Mutating a minibinder against an Aspergillaceae DUF7770 domain-containing protein

The target was a DUF7770 domain-containing protein from Aspergillaceae.

Target sequence: MNFQPPTFQAVRFIRSTEKETILNSNVLLLYAVGGETLSEGGNHWCLYLDIGLGQSVCIDITPSYNVPGVKIPGGSKAFMLISILPSLSFVSAKKSVGMQVRAGAKVKDFVDLLIQKNRHRYKFNAQGQGCRYWTDDQITLFQKSGLIVNSSQILEAREAILTKYPSLVRYPLVIGNYY

Starting minibinder: NEFDLEDFTEEEKELFFLVVSKIRYRNGNNFEFDEEEIKIRFNMDEEELKKFIKKIKEYLKSQ

Folding the sequences together gives this model.
């Protein structure tokens, strides 16, 4: 029996049955989180929304290498994964930076803005690089829209994204593309 | 290469491929997994988790 992967959809809720619960959750804080050190010494960066009760919503931009027959010259299309987690603990994280959010913000305010501004249609380079540029770019978007409000915390997050953890070596953003 | 996912719901198949994509992004074809993340995302008990990880390993080996 032959196996076929699902048709590509850039935005995915995990689990899809939890989409409404995810979107309607109140946000207490936004975190930028640098995870486990990758083979090249840098980190994969994700956005986490603290929704209280020890829970979080993760917005994770990641390459889609599972699309059959697609060797895209110059890169691969991203999944924007949106998942609800029963913990706010970043056990595998090497760095996290919290950023104050607008009073009354909901997860839907962040997600709808990303989709409205076409930020889910993103393409990594051929080496699978581009998550740090994407994360930095959405922090700028969230600041411009008024969803995050503390300039000092925002600056700290942007500086952290430019840094490899745990080595503390700085490195420039590798630019991906919107399509 | 054939792999049988008939016992998975459509959502479990979707999560299977998302996990495989994340593994390849982070580790290439390395079979190391964050088992706690998988357990949380699938709300699995230990027996189901072991079965899921076995299927992931078989898929990655067949690719």
């Amino acid at each position: 029996m032959n196996f076929q992967p699902p048709t590509f959809q850039a935005v995915r809720f995990i689990r899809s049955t939890e989409k409404e619960t995810i979107l309607n959750s109140n946000v207490l804080l936004l975190y930028a989180v640098g995870g486990e050190t990758l083979s090249e010494g840098g980190n994969h960066w994700c956005l986490y929304l603290d929704i209280g009760l020890g829970q979080s919503v993760c917005i994770d931009i990641t390459p889609s290498y599972n699309v059959p027959g697609v060797k895209i010259p110059g890169g691969s299309k991203a999944f924007m994964l949106i998942s609800i987690l029963p913990s706010l603990s970043f056990v595998s994280a090497k760095k996290s930076v919290g950023m104050q959010v607008r009073a009354g913000a909901k997860v839907k305010d962040f997600v709808d803005l990303l989709i409205q501004k076409n930020r889910h249609r993103y393409k990594f380079n051929a080496q699978g690089q581009g998550c740090r540029y994407w994360t930095d770019d959405q922090i700028t978007l969230f600041q411009k829209s008024g969803l995050i409000v503390n300039s000092s915390q925002i600056l700290e997050a942007r500086e952290a994204i430019l840094t490899k953890y745990p080595s503390l070596v700085r490195y420039p953003l590798v630019i991906g593309n919107y399509y | 290469n054939e792999f049988d996912l008939e016992d998975f719901t459509e959502e479990e198949k979707e999560l299977f491929f998302l996990v495989v994509s994340k593994i390849r992004y982070r580790n290439g074809n390395n079979f190391e997994f964050d088992e706690e993340e998988i357990k949380i995302r699938f709300n699995m008990d230990e027996e189901e988790l072991k079965k899921f990880i076995k299927k992931i390993k078989e898929y990655l080996k067949s690719q």

All structures and binding outcomes here were computed, not measured.

The starting design served as the first template. The first mutant combined E11->L and L18->Y in its first helix, where E11 formed a salt bridge with target R15 and L18 lay against target R12, I14, F79 and L81. Versus the template, it was predicted to bind worse. No reliable pose emerged; losing the charge pair or crowding a largely hydrophobic patch could have been responsible.

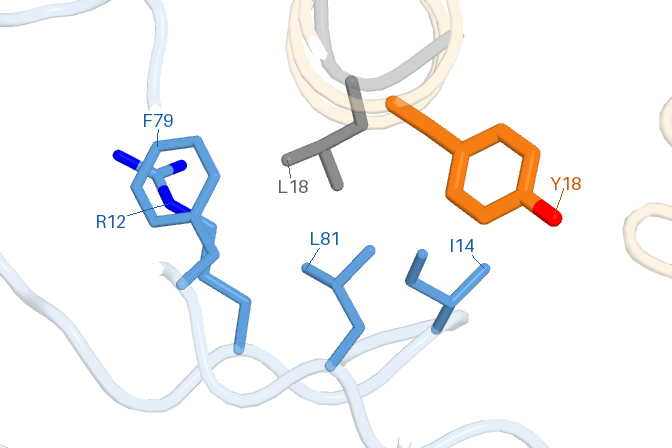
L18->Y beside target R12, I14, F79 and L81, with the old side chain gray, the new one orange and target residues blue. Only one of the repeated predictions is pictured each time, with dashes for its possible hydrogen bonds; the text counts only contacts that most of the models share.

F42->K replaced a second-helix residue that only grazed target R15. Upon this mutation, the complex was predicted to form less readily. The binder's placement was uncertain, though a lysine near an arginine may have been repelled.

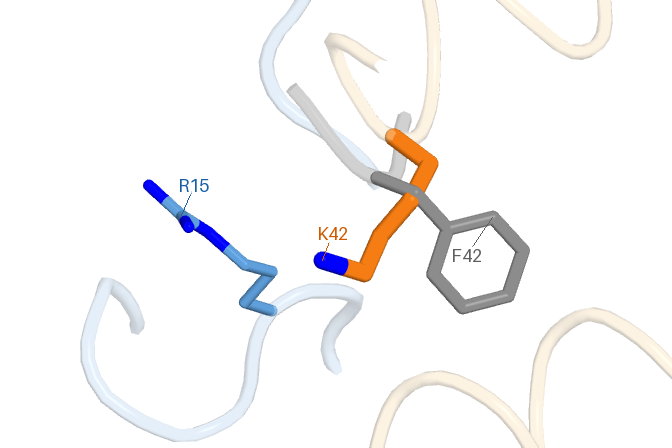
F42->K beside target R15.

E14->K and R24->Y changed the first helix, where E14 paired with target R12 and R24 brushed target Y65. This mutant was expected to bind less avidly than the template. It had no dependable pose, and reversing the charge opposite R12 was one plausible cause.

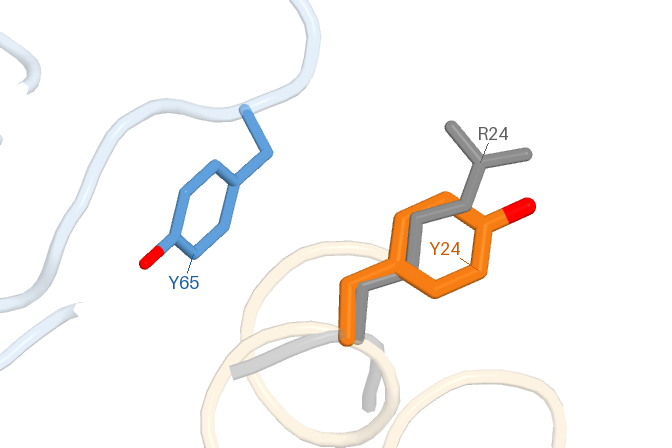
R24->Y, overlaid on the template's pose, beside target Y65.

F17->E came with F42->H. Binder F17, in the first helix, rested on target F3, P5 and P6, while F42 lay near target R15. Predicted binding went down sharply. No convincing complex was modelled. A carboxylate probably suited that nonpolar loop poorly, although F42->H may have contributed.

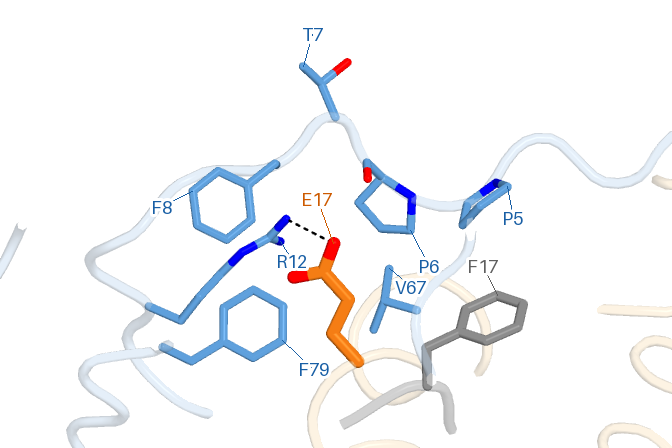
F17->E among target P5, P6, F8, V67 and F79.

The next mutant carried K22->Y, R26->Y and F42->D. In the first helix, K22 formed a salt bridge with target D60 and R26 skimmed target L38; F42 still bordered target R15. Modelled binding was far worse than the template's. With no trustworthy pose the cause stayed open, but removing both positive side chains may have left D60 without a partner.

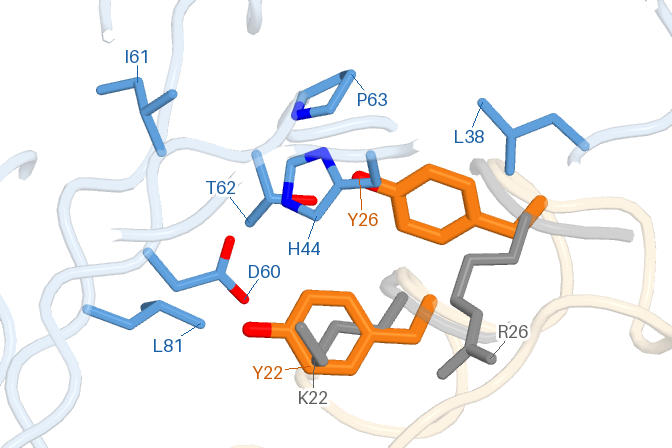
K22->Y and R26->Y, overlaid on the template's pose, near target L38, H44, D60 and T62.

Y25->H altered a first-helix tyrosine that hydrogen-bonded to target H44 and leaned on H44, P63 and Y65. With histidine there, the complex was predicted to form more readily, and this became the template. H25 stayed against H44 and P63 and hydrogen-bonded to the backbone of target G128. Binder K22 gained a hydrogen bond to H44, as did the binder's N43 backbone to target R15. The smaller polar ring may have let the helix settle better.

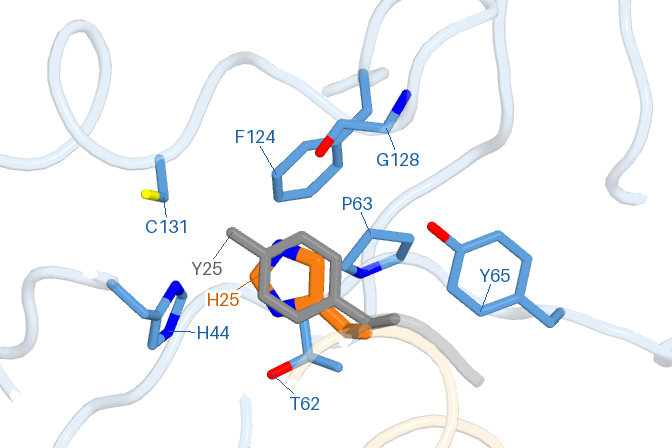
Y25->H among target H44, P63, Y65 and G128.

E14->D and F17->Y followed. Binder E14 touched target P6 and paired with R12, while F17 contacted target F3, P5, P6 and N66. The mutant was expected to bind less avidly than the template. The pose shifted: D14 kept its salt bridge and reached target R15 and S16, while Y17 moved onto target R12, F79 and L81. Binder L18 lost R12 and F79, suggesting that the helix sat less favorably.

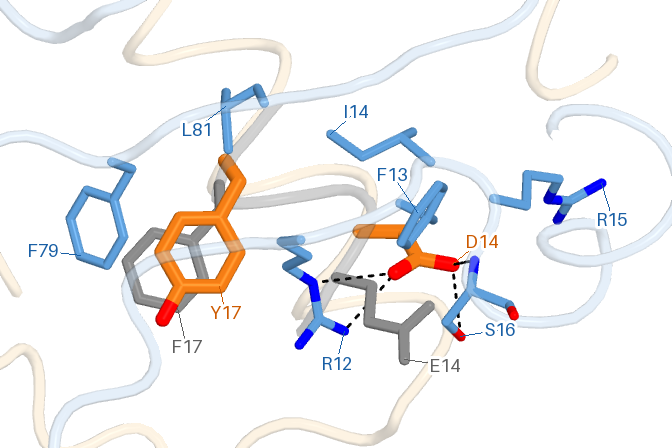
F17->Y and E14->D, with the old binder overlaid on the new pose, near target R12, R15, S16, F79 and L81.

L18->Q, F42->H and Q63->D came together. Binder L18 covered the patch around target F79, F42 now rested on target I14, and the terminal Q63 had no lasting contact. Computed binding dropped steeply. No reliable pose remained, and putting polar groups against hydrophobic surface was a likely cost.

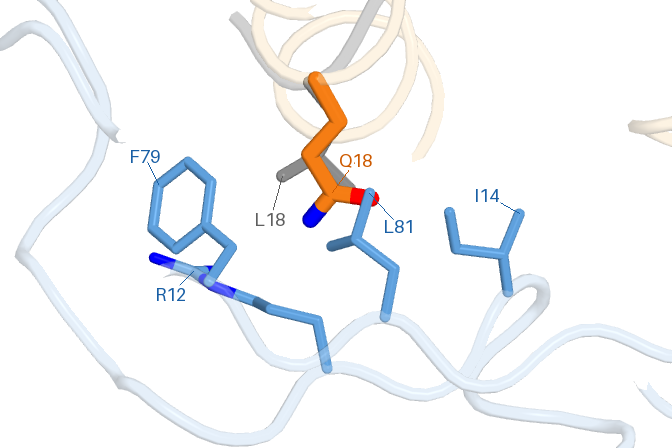
L18->Q beside target R12, I14, F79 and L81.

K22->L was paired with E48->I. Binder K22 engaged target H44 and D60, and E48, in the third helix, formed a salt bridge with target R15. Versus the template, the pair was predicted to bind far worse. L22 hardly reached D60 and I48 made no stable contact, so losing both salt bridges probably outweighed a new hydrogen bond from binder H25 to H44.

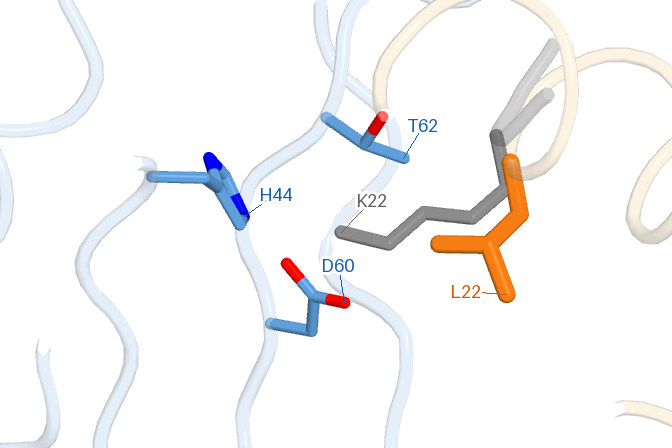
K22->L beside target H44, D60 and T62.

Next came F3->K, F17->Y and H25->F. The binder's F3, in its opening loop, touched the target's own F3, as did F17, while H25 met target H44, P63 and G128. Upon these mutations, the modelled complex formed less readily. K3 lost its contact, Y17 kept only target F3 and P6, and F25 gained target Y65 but lacked the hydrogen bond to G128. Any of those losses could have mattered.

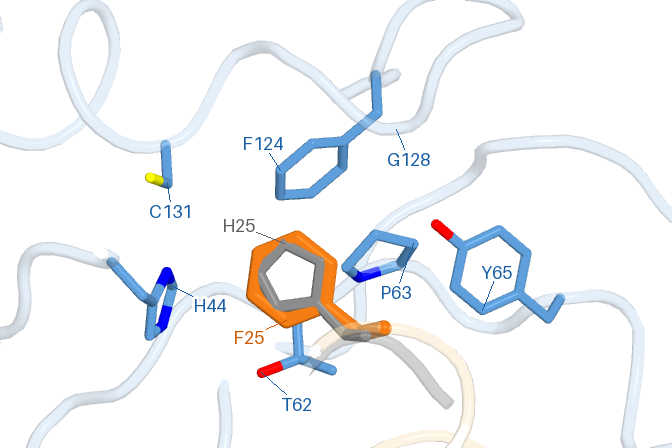
H25->F among target H44, P63, Y65 and G128.

L18->V and E37->D shortened the residue on target R12, I14, F79 and L81 and a second-helix residue with no steady contact. This mutant was expected to bind more avidly than the template, and both mutations were kept. V18 retained all but I14, and D37 just brushed target V91. Binder V20, S21 and K22 gained packing against target N66, S64 and T62, respectively, so perhaps the compact valine let the helix approach more closely.

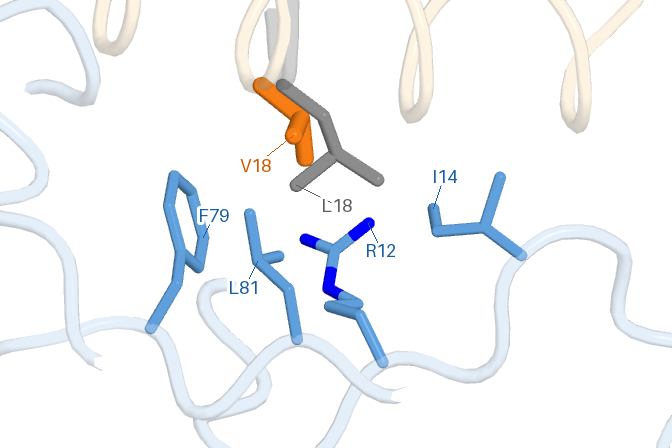
L18->V beside target R12, I14, F79 and L81.

V20->L, S21->A and K22->Y changed that same first-helix stretch. V20 touched target N66, S21 met S64 and N66, and K22 bonded to target H44, T62 and D60. Predicted binding went up, making this the template. L20 had no steady contact, A21 nestled against target S64 and F79, and Y22 only grazed D60 and T62. Binder R26 took over the D60 salt bridge, which may explain why K22 was dispensable here; the earlier K22->Y mutant had also lost R26.

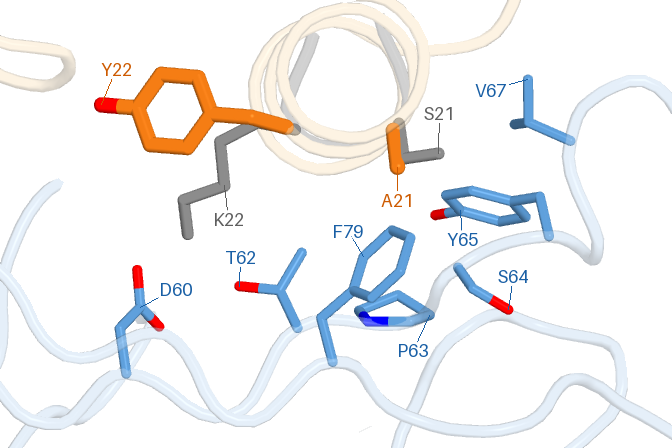
S21->A and K22->Y near target D60, T62, S64 and F79.

M44->L changed a binder loop residue at the fringe of target R15. It was predicted to bind about as well as the template and was not kept. Leucine made similarly faint contact, consistent with a peripheral position.

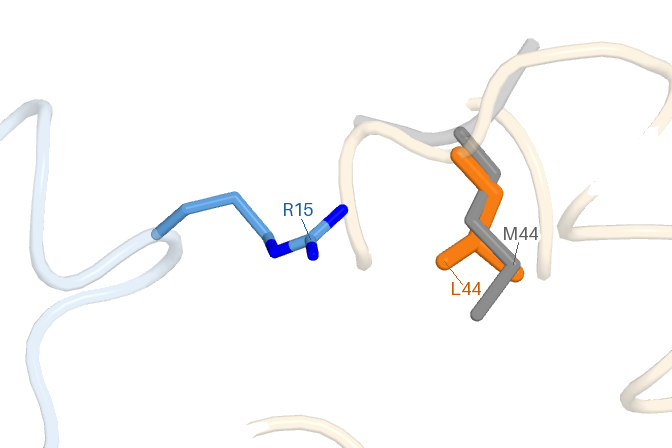
M44->L beside target R15.

L15->V and A21->M altered first-helix residues lying on target R15 and on target S64 and F79, respectively. The complex was predicted to form much less readily. V15 still touched R15 and M21 met target Y65 and F79, but binder V18 lost target R12. Methionine may have been too bulky for the space, although its effect was not isolated.

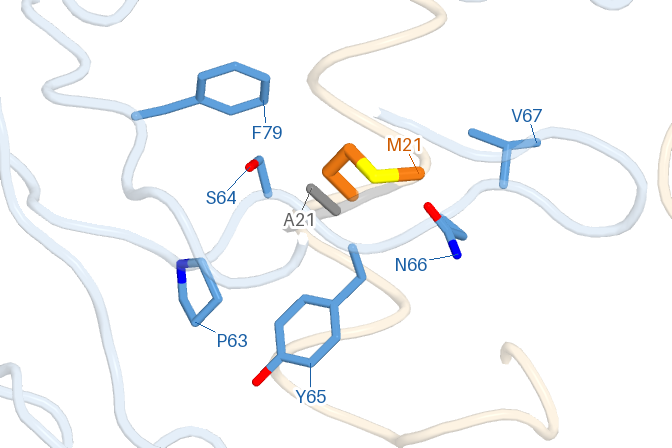
A21->M near target S64, Y65 and F79.

R41->F replaced a second-helix arginine that hydrogen-bonded to target Y48. The mutant was expected to bind about as avidly as the template, which stayed unchanged. F41 lay against target C58, D60, L81 and S83, so the new packing may only have offset the lost polar contact.

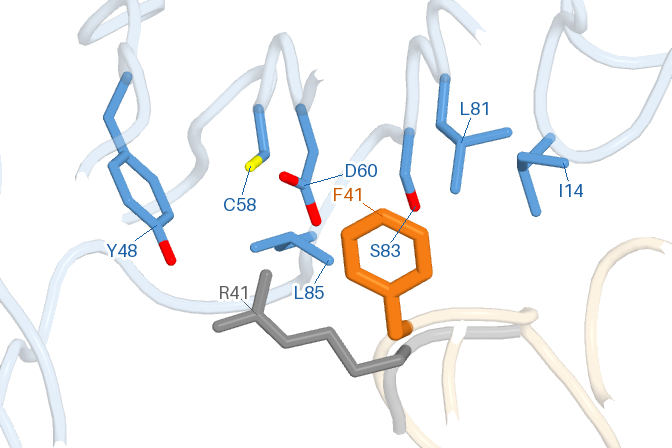
R41->F among target Y48, C58, D60, L81 and S83.

F3->Y added a hydroxyl to the binder ring touching target F3. Computed binding stayed roughly put, and the mutation was dropped. Y3 had no stable contact, and binder L5 and F17 also lost target F3, so the contacts did not explain the tie.

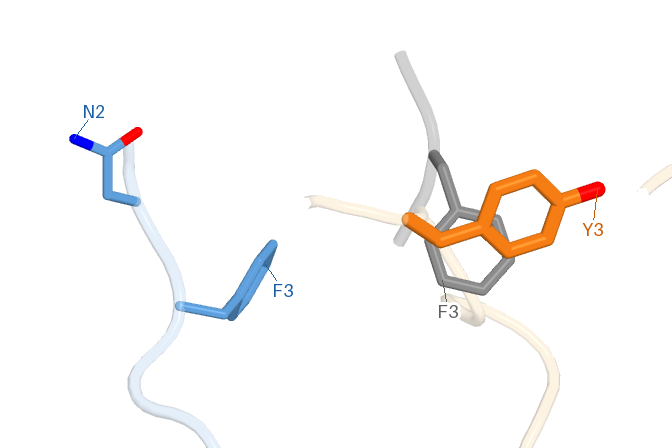
Binder F3->Y beside target N2 and F3.

The best design carried L18->V, V20->L, S21->A, K22->Y, Y25->H and E37->D, and was predicted to bind far better than the start.

Final sequence: NEFDLEDFTEEEKELFFVVLAYIRHRNGNNFEFDEEDIKIRFNMDEEELKKFIKKIKEYLKSQ

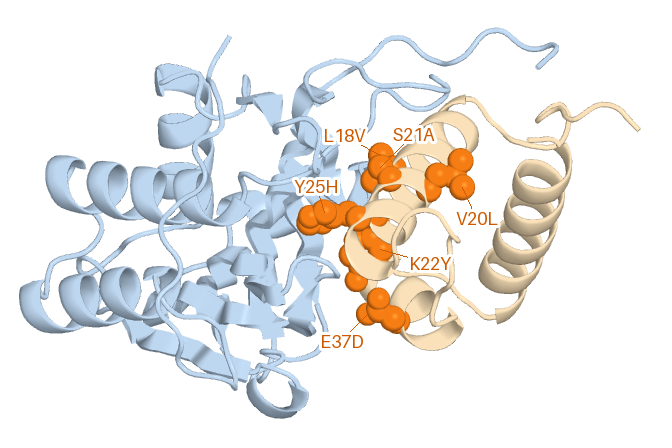
The final complex, with the target pale blue, the binder pale orange and side chains differing from the start as orange spheres.

Overall, the predictions favored an interface carried by the binder's first helix: phenylalanine at 17 against target F3 and P6, compact nonpolar residues at 18 and 21 over target F79, and histidine at 25 beside target H44 and P63. Only the histidine's benefit was shown by a single mutation. They also favored a positive side chain at 22 or 26 for target D60, glutamates at 11 and 48 for target R15 and at 14 near target R12, and phenylalanine at 42 by target I14.

The choices to avoid, judged mostly from combined mutations, were charged or polar replacements at binder positions 17, 18 and 42, bulky side chains at 18 and 21, and leaving target D60 or R15 without an oppositely charged partner.